Nanobody mutations against Salmonella LcrH/SycD

The target was the type III secretion low calcium response chaperone LcrH/SycD from Salmonella enterica.

Target sequence: MKKDPTLQQAHDTMRFFRRGGSLRMLLDDDVTQPLNTLYRYAMQLMEVKEFAGAARLFQLLTIYDAWSFDYWFRLGECCQAQKHWGEAIYAYGRAAQIKIDAPQAPWAAAECYLACG

Starting nanobody, numbered sequentially along the chain: DVQLVESGGGLVQAGGSLGLSCAASGTIFIILVMGWYRQAPGKQREMVATSILGGSTIYADSAKGRFTISRDNAKNTVYLQMNSLKPEDTAVYYCNYVAIRRRGLIREYWGQGTQVTVSS

Structure prediction before any mutation:
Amino acid sequence: MKKDPTLQQAHDTMRFFRRGGSLRMLLDDDVTQPLNTLYRYAMQLMEVKEFAGAARLFQLLTIYDAWSFDYWFRLGECCQAQKHWGEAIYAYGRAAQIKIDAPQAPWAAAECYLACG
Amino acid sequence: DVQLVESGGGLVQAGGSLGLSCAASGTIFIILVMGWYRQAPGKQREMVATSILGGSTIYADSAKGRFTISRDNAKNTVYLQMNSLKPEDTAVYYCNYVAIRRRGLIREYWGQGTQVTVSS
Repeated sequence: MKKDPTLQQAHDTMRFFRRGGSLRMLLDDDVTQPLNTLYRYAMQLMEVKEFAGAARLFQLLTIYDAWSFDYWFRLGECCQAQKHWGEAIYAYGRAAQIKIDAPQAPWAAAECYLACG
Repeated sequence: DVQLVESGGGLVQAGGSLGLSCAASGTIFIILVMGWYRQAPGKQREMVATSILGGSTIYADSAKGRFTISRDNAKNTVYLQMNSLKPEDTAVYYCNYVAIRRRGLIREYWGQGTQVTVSS
């Protein structure tokens, strides 16, 4: 069955920006409000346990701001909830690199390692 | 330039139905979120229903079971089917898009609103 072409385009766009380097120019171009709007929707999806949808939004958010602890940590939580252990560990690892003194991300990564069977 | 155009509002008796639509004109690469909000006089604007690329939907409690959001990605159009309408559904209904533009620029758009009036 064919995949939704619009969803594939969104994934291709995200991969392009991740492979092409810094997105700070896009962040400097007045993107704060729409990113905040997407963050609210992603959190609402988490509240209703729509973790796959939330993860897709947080993944996009990390492309626009790769130095947000919250974006990476929430992505980890969404991946962990889906039992996507490797993806969760990667996201929590990125969050941990941003706030070295905060134990939440390393602890969550350890939980994922222990659950990974 | 992107403009959102709502249509389908109007006057309907309680218990009736209305279908709203909102279409985007202009160049957009990807629309991530298409949503409906409403604002009654003297009240804060509230989310009614949201459709997120990939199939996820969010409904306000007041809309669940009565309203259905759907989208047509090829036409950059979102729909809201409203059934079993009540006088408290009276409000101006706004559409809201969050979209990726050329060069990956992300933008949020709002329509001008369409009035829905439900008489008792």

All structures and binding outcomes here were computed predictions, not measurements.

Step 1. The binder received I30→R, L53→I, I106→L and R107→G. I30 had no stable contact and L53 grazed target R56. In CDR3, I106 lay against target V31, P34, L35, L38 and Y64, and R107 paired with target D29. With these applied, predicted binding stayed about flat, and the starting design remained the incumbent. L106 kept the same partners, as suits a similar hydrophobe, while G107 gave up the salt bridge.

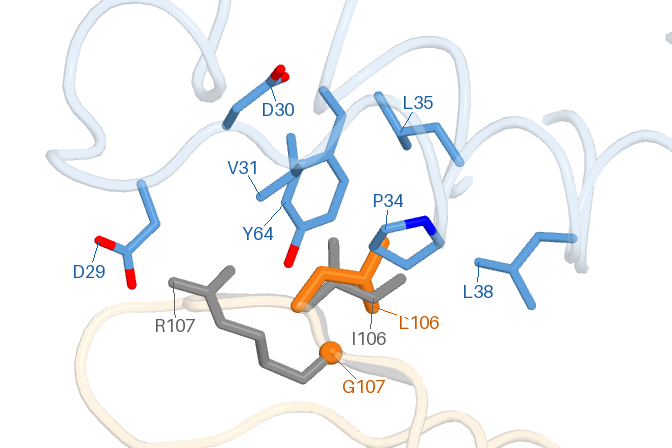
I106→L and R107→G near target D29, P34 and Y64, with old side chains gray, new ones orange and target residues blue. The close-ups each come from a single predicted structure, whose polar contacts are dashed; some don't hold up in repeat predictions, and the text doesn't count them.

Step 2. F29→K and I30→T changed binder positions without stable contacts, I58→M replaced a residue touching target Y41, Q44 and L45, and G104→F one whose backbone hydrogen-bonded to target Y64. The set was roughly neutral for predicted binding and was not kept. M58 traded target Y41 for V48, and F104 reached target L23 while retaining the backbone bond. Packing lost elsewhere may have offset the gains.

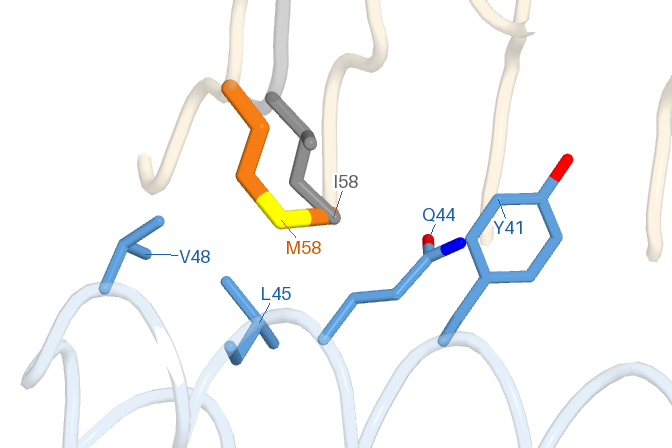
I58→M beside target Y41, Q44, L45 and V48.

Step 3. L53→T, I58→R, N96→D and R107→I altered binder residues that respectively grazed target R56, covered the Y41/L45 patch, brushed Y41 and paired with D29. The variant was a far worse predicted binder than the incumbent. No reliable complex emerged, so contacts could not explain it, though charges at 58 and 96 plausibly suited the largely nonpolar patch poorly.

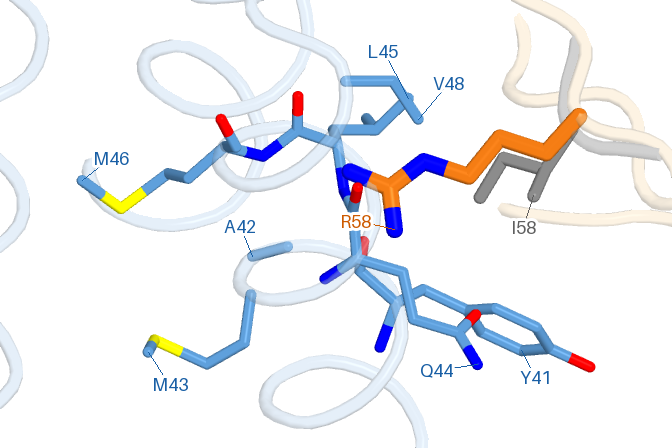
I58→R overlaid on the earlier pose, near target Y41, Q44 and L45.

Step 4. In CDR2, I52→L replaced a residue nestled against target L45 and L57, and G54→D one skimming target R56. In the model, the pair rendered the binder far less sticky, with no dependable pose. Position 52 may have needed isoleucine's shape, or the loop glycine's flexibility.

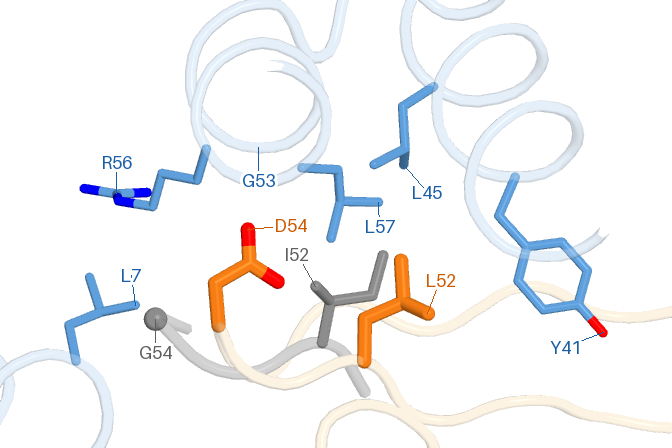
I52→L and G54→D near target L45, R56 and L57.

Step 5. The mutations were V33→L, I52→F, L53→S and L105→K. The original residues touched target Y41, L45 and L57, R56 (lightly), and D29, respectively. The prediction was that they greatly weakened binding. The binder could not be placed with confidence; larger side chains at 33 and 52 may have crowded the target helices.

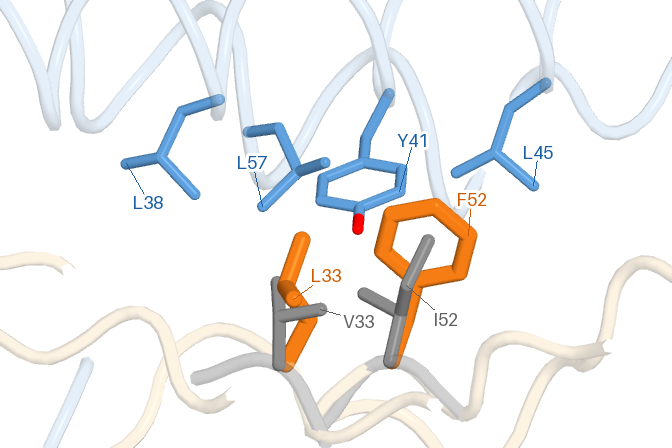
I52→F and V33→L overlaid on the earlier pose, near target Y41, L45 and L57.

Step 6. L32→M changed the CDR1 contact with target L38 and L60, and I106→N the residue filling the patch around target P34, L35 and Y64. With both applied, predicted binding fell steeply, and no convincing pose remained. A polar amide among nonpolar side chains was a likely cause, though M32 may have contributed.

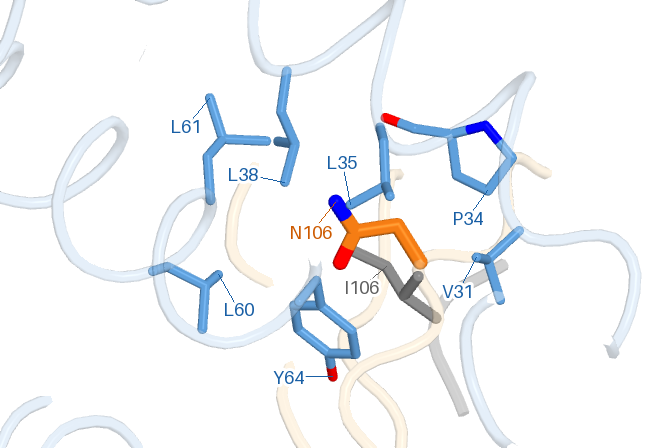
I106→N overlaid on the earlier pose, among target V31, P34, L35 and Y64.

Step 7. L53→I and R107→G returned as a pair, replacing the light touch on target R56 and the salt bridge to target D29. They were a predicted improvement, and the variant became the incumbent. I53 grazed target R56 and L57, G107 brushed target P34, and binder V98 and I106 lost their packing against target L38. These contacts did not explain the gain, but the salt bridge appeared dispensable. The additional mutations in step 1 may have masked the benefit.

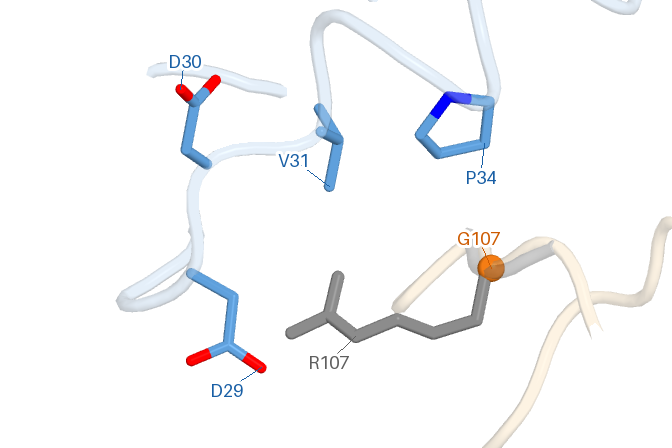
R107→G near target D29, V31 and P34.

Step 8. V33→L enlarged a contact with target Y41, and S56→R replaced a serine that touched target L45 and hydrogen-bonded to target E50. The variant was a much poorer predicted binder than the incumbent and had no trustworthy pose. Crowding at 33, or repulsion between the new arginine and the target's own R56, could have been responsible.

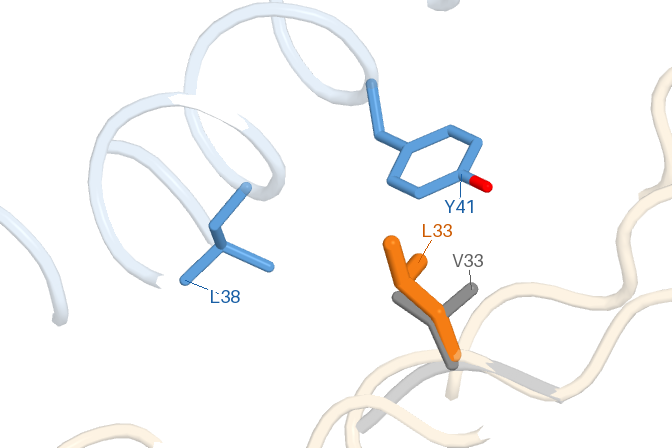
V33→L overlaid on the earlier pose, beside target L38 and Y41.

Step 9. V33→Y and T57→Y put aromatic rings where the binder had rested on target Y41 and skimmed target E50. They left it far less sticky in the model, without a credible pose. This again suggested limited room at 33, although that mutation was not isolated.

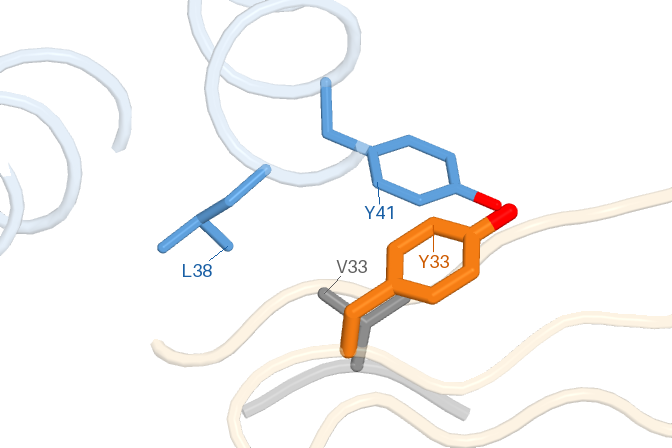
V33→Y overlaid on the earlier pose, beside target L38 and Y41.

Step 10. In CDR3, I100→L changed a residue now only grazing target L60 and Y64, and L105→G removed a side chain lying against target D29. The pair was expected to weaken binding. L100 settled against target Y64 and packing on target L38 returned, but G105 only brushed target L27 and Y64. Lost packing or a looser loop at 105 may have outweighed the gains.

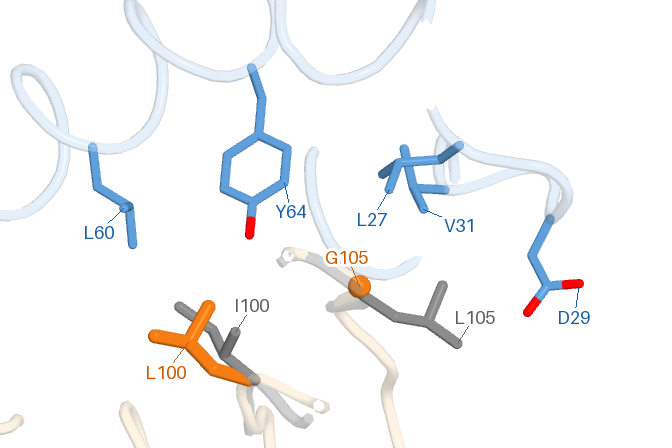
L105→G and I100→L near target D29, L60 and Y64.

Step 11. N96→K changed a residue at the edge of target Y41, and G104→A the backbone partner of target Y64. With these applied, predicted binding dropped sharply, and the pose became uncertain. Since position 104 had accommodated phenylalanine in step 2, lysine's charge was the likelier problem.

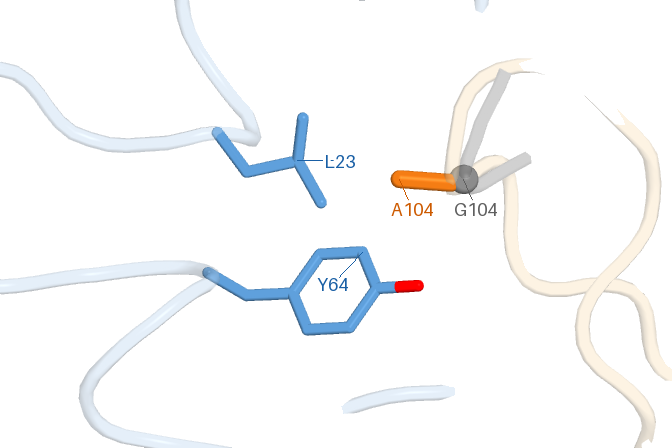
G104→A overlaid on the earlier pose, near target L23 and Y64.

Step 12. I52→T changed the contact with target L45 and L57, and R103→A shortened a residue grazing target L27. Together they were a large setback for predicted binding. A103 still grazed target L27, but T52 lost target L57, and binder S56 slipped off target L45. The smaller, more polar threonine probably covered the leucines poorly.

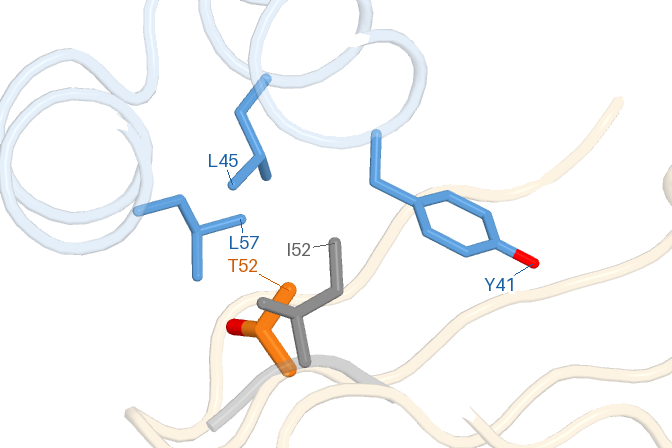
I52→T beside target Y41, L45 and L57.

Step 13. The binder received I31→V, S56→D, I58→L and N96→L. I31 had no stable contact, S56 touched target L45 and E50, I58 lay against target Q44 and L45, and N96 brushed target Y41. The variant was a better predicted binder than the incumbent and replaced it. D56 formed a salt bridge with target R56, despite sitting near the like-charged target E50, and both L58 and L96 packed against target Y41. Charge pairing and fuller burial of the tyrosine probably helped, but no mutation could be credited alone.

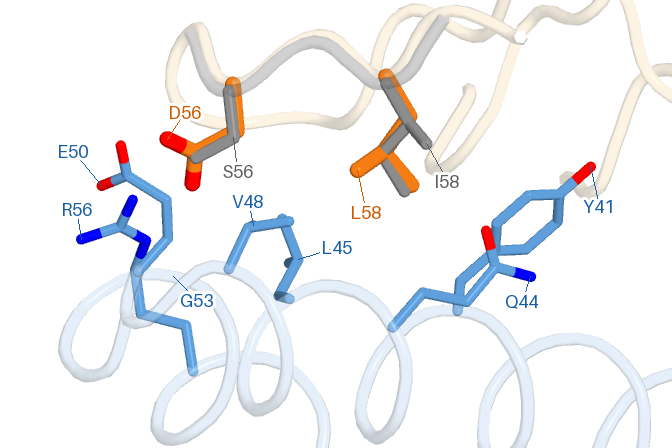
S56→D and I58→L near target Y41, L45, E50 and R56.

Step 14. G54→L added bulk where the binder skimmed target R56. E108→W replaced a glutamate that hydrogen-bonded to target Q33 and T37 and touched P34. The modelled binder became far less sticky and found no reliable pose. Loop strain at 54 and lost hydrogen bonds at 108 were both plausible causes.

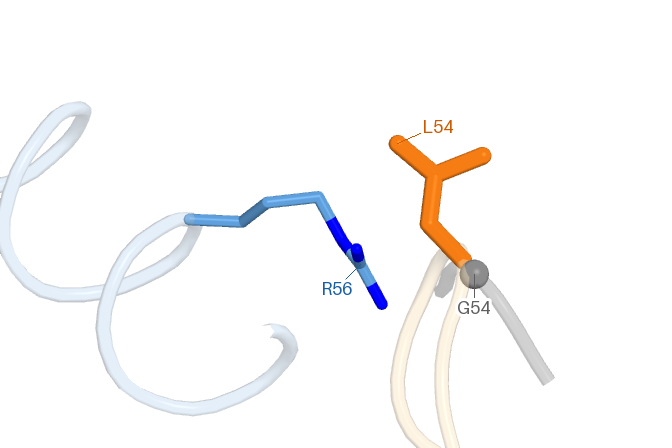
G54→L overlaid on the earlier pose, beside target R56.

Step 15. T50→N, L58→P and L96→I changed binder residues surrounding target Y41, while D56→S replaced the partner of target R56. The prediction was for greatly weakened binding. With no dependable complex, the cause stayed open, though proline could have distorted the strand following the CDR2 turn.

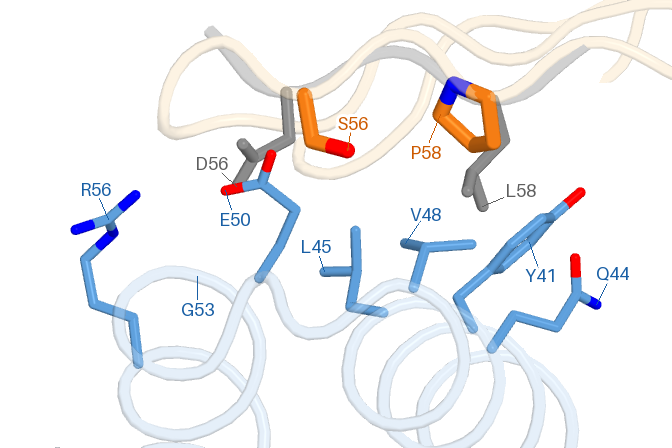
D56→S and L58→P overlaid on the earlier pose, near target Y41, L45 and R56.

Step 16. D56→S, G104→F, L105→G and E108→N changed the binder's partners for target R56, Y64, D29 and Q33/T37, respectively. With all applied, predicted binding went down. F104 reached target F17 and kept its backbone bond, and binder R101 paired with target D29. However, S56 lost the salt bridge, G105 only grazed target D29, N108 held target T37 but not Q33, and binder L96 left target Y41. These losses probably dominated.

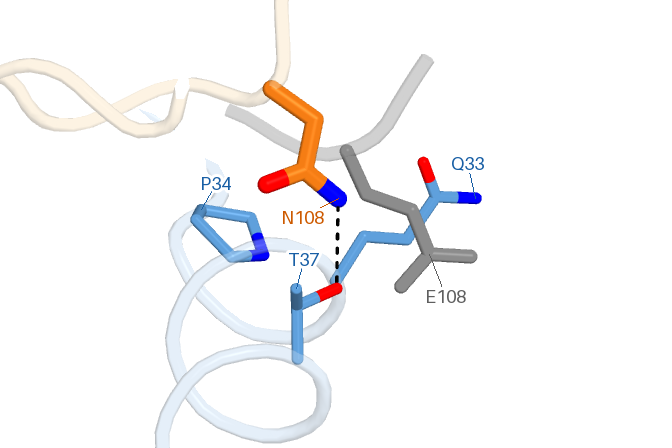
E108→N beside target Q33, P34 and T37.

Step 17. T50→E changed a contact with target Y41, and I106→V trimmed the residue against target V31, P34, L35 and Y64. The pair was a major setback for predicted binding, leaving no convincing pose. A charge against the tyrosine ring, or an underfilled hydrophobic patch, might have accounted for it.

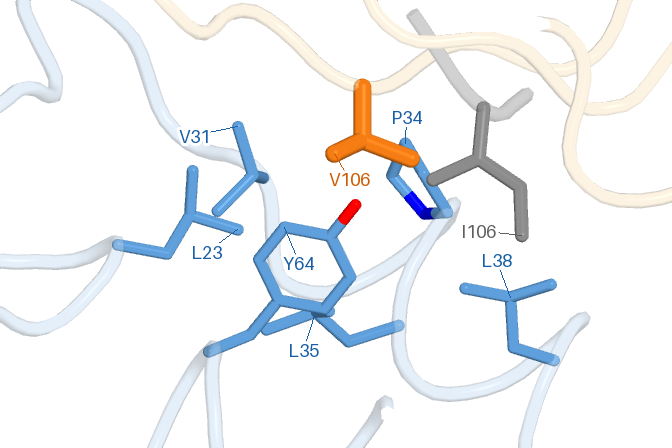
I106→V among target V31, P34, L35 and Y64.

Step 18. The mutations were V33→F, V98→Q, G104→L and E108→N, at positions touching target Y41, T37, Y64 and Q33/P34/T37, respectively. The variant was a far worse predicted binder than the incumbent. It docked elsewhere, with F33 against target G93, A96 and P106, and Q98 hydrogen-bonded to target Q97. Bulk at 33 may have helped dislodge it.

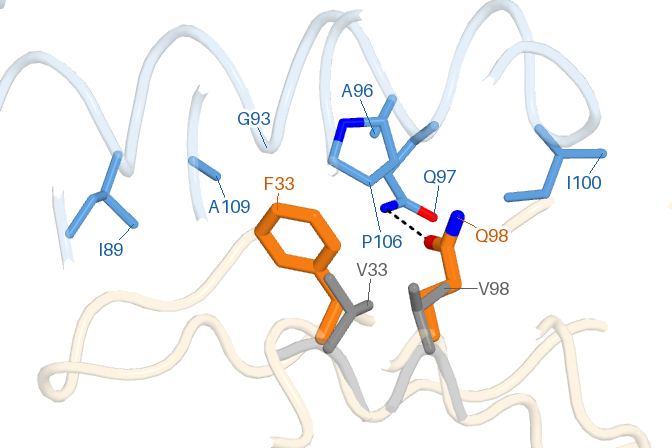
V33→F and V98→Q near target A96, Q97 and P106, with the earlier binder overlaid on the variant's pose.

The best design came from step 13 and carried I31→V, L53→I, S56→D, I58→L, N96→L and R107→G. Its predicted binding was far better than the start's, with a confidently modelled interface.

Final sequence: DVQLVESGGGLVQAGGSLGLSCAASGTIFIVLVMGWYRQAPGKQREMVATSIIGGDTLYADSAKGRFTISRDNAKNTVYLQMNSLKPEDTAVYYCLYVAIRRRGLIGEYWGQGTQVTVSS

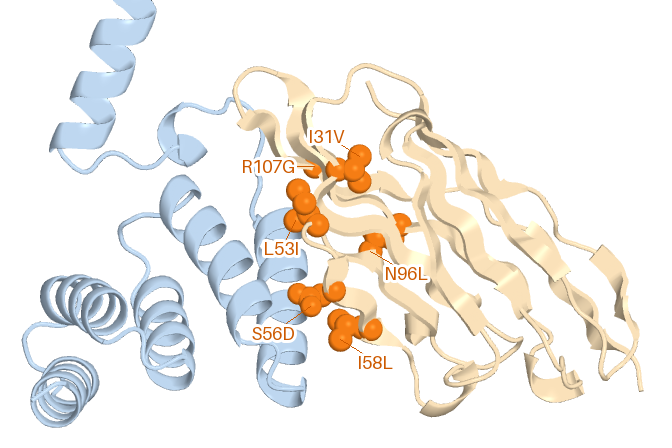
The final complex, with the target pale blue, the binder pale orange and side chains that differ from the start as orange spheres.

The predictions favored close, mostly aliphatic coverage of the target's helices. Target Y41 was central, surrounded by binder V33, T50, I52, L58 and L96 and hydrogen-bonded to framework Y37. Binder I52 also covered target L45 and L57, and L32 covered target L38 and L60. The patch at target V31, P34, L35 and Y64 suited isoleucine, or possibly leucine, at binder 106.

Around this core, the favored design placed binder D56 against target R56, E108 against target Q33 and T37, L105 against target D29, and the backbone of 104 against target Y64. A salt bridge to target D29 was unnecessary.

The predictions disfavored variants that enlarged binder V33, replaced I52 or G54, shortened L105 or I106, or put charges at 50, 58 or 96. Because every mutation was tried in combination, these position-by-position preferences remained inferences.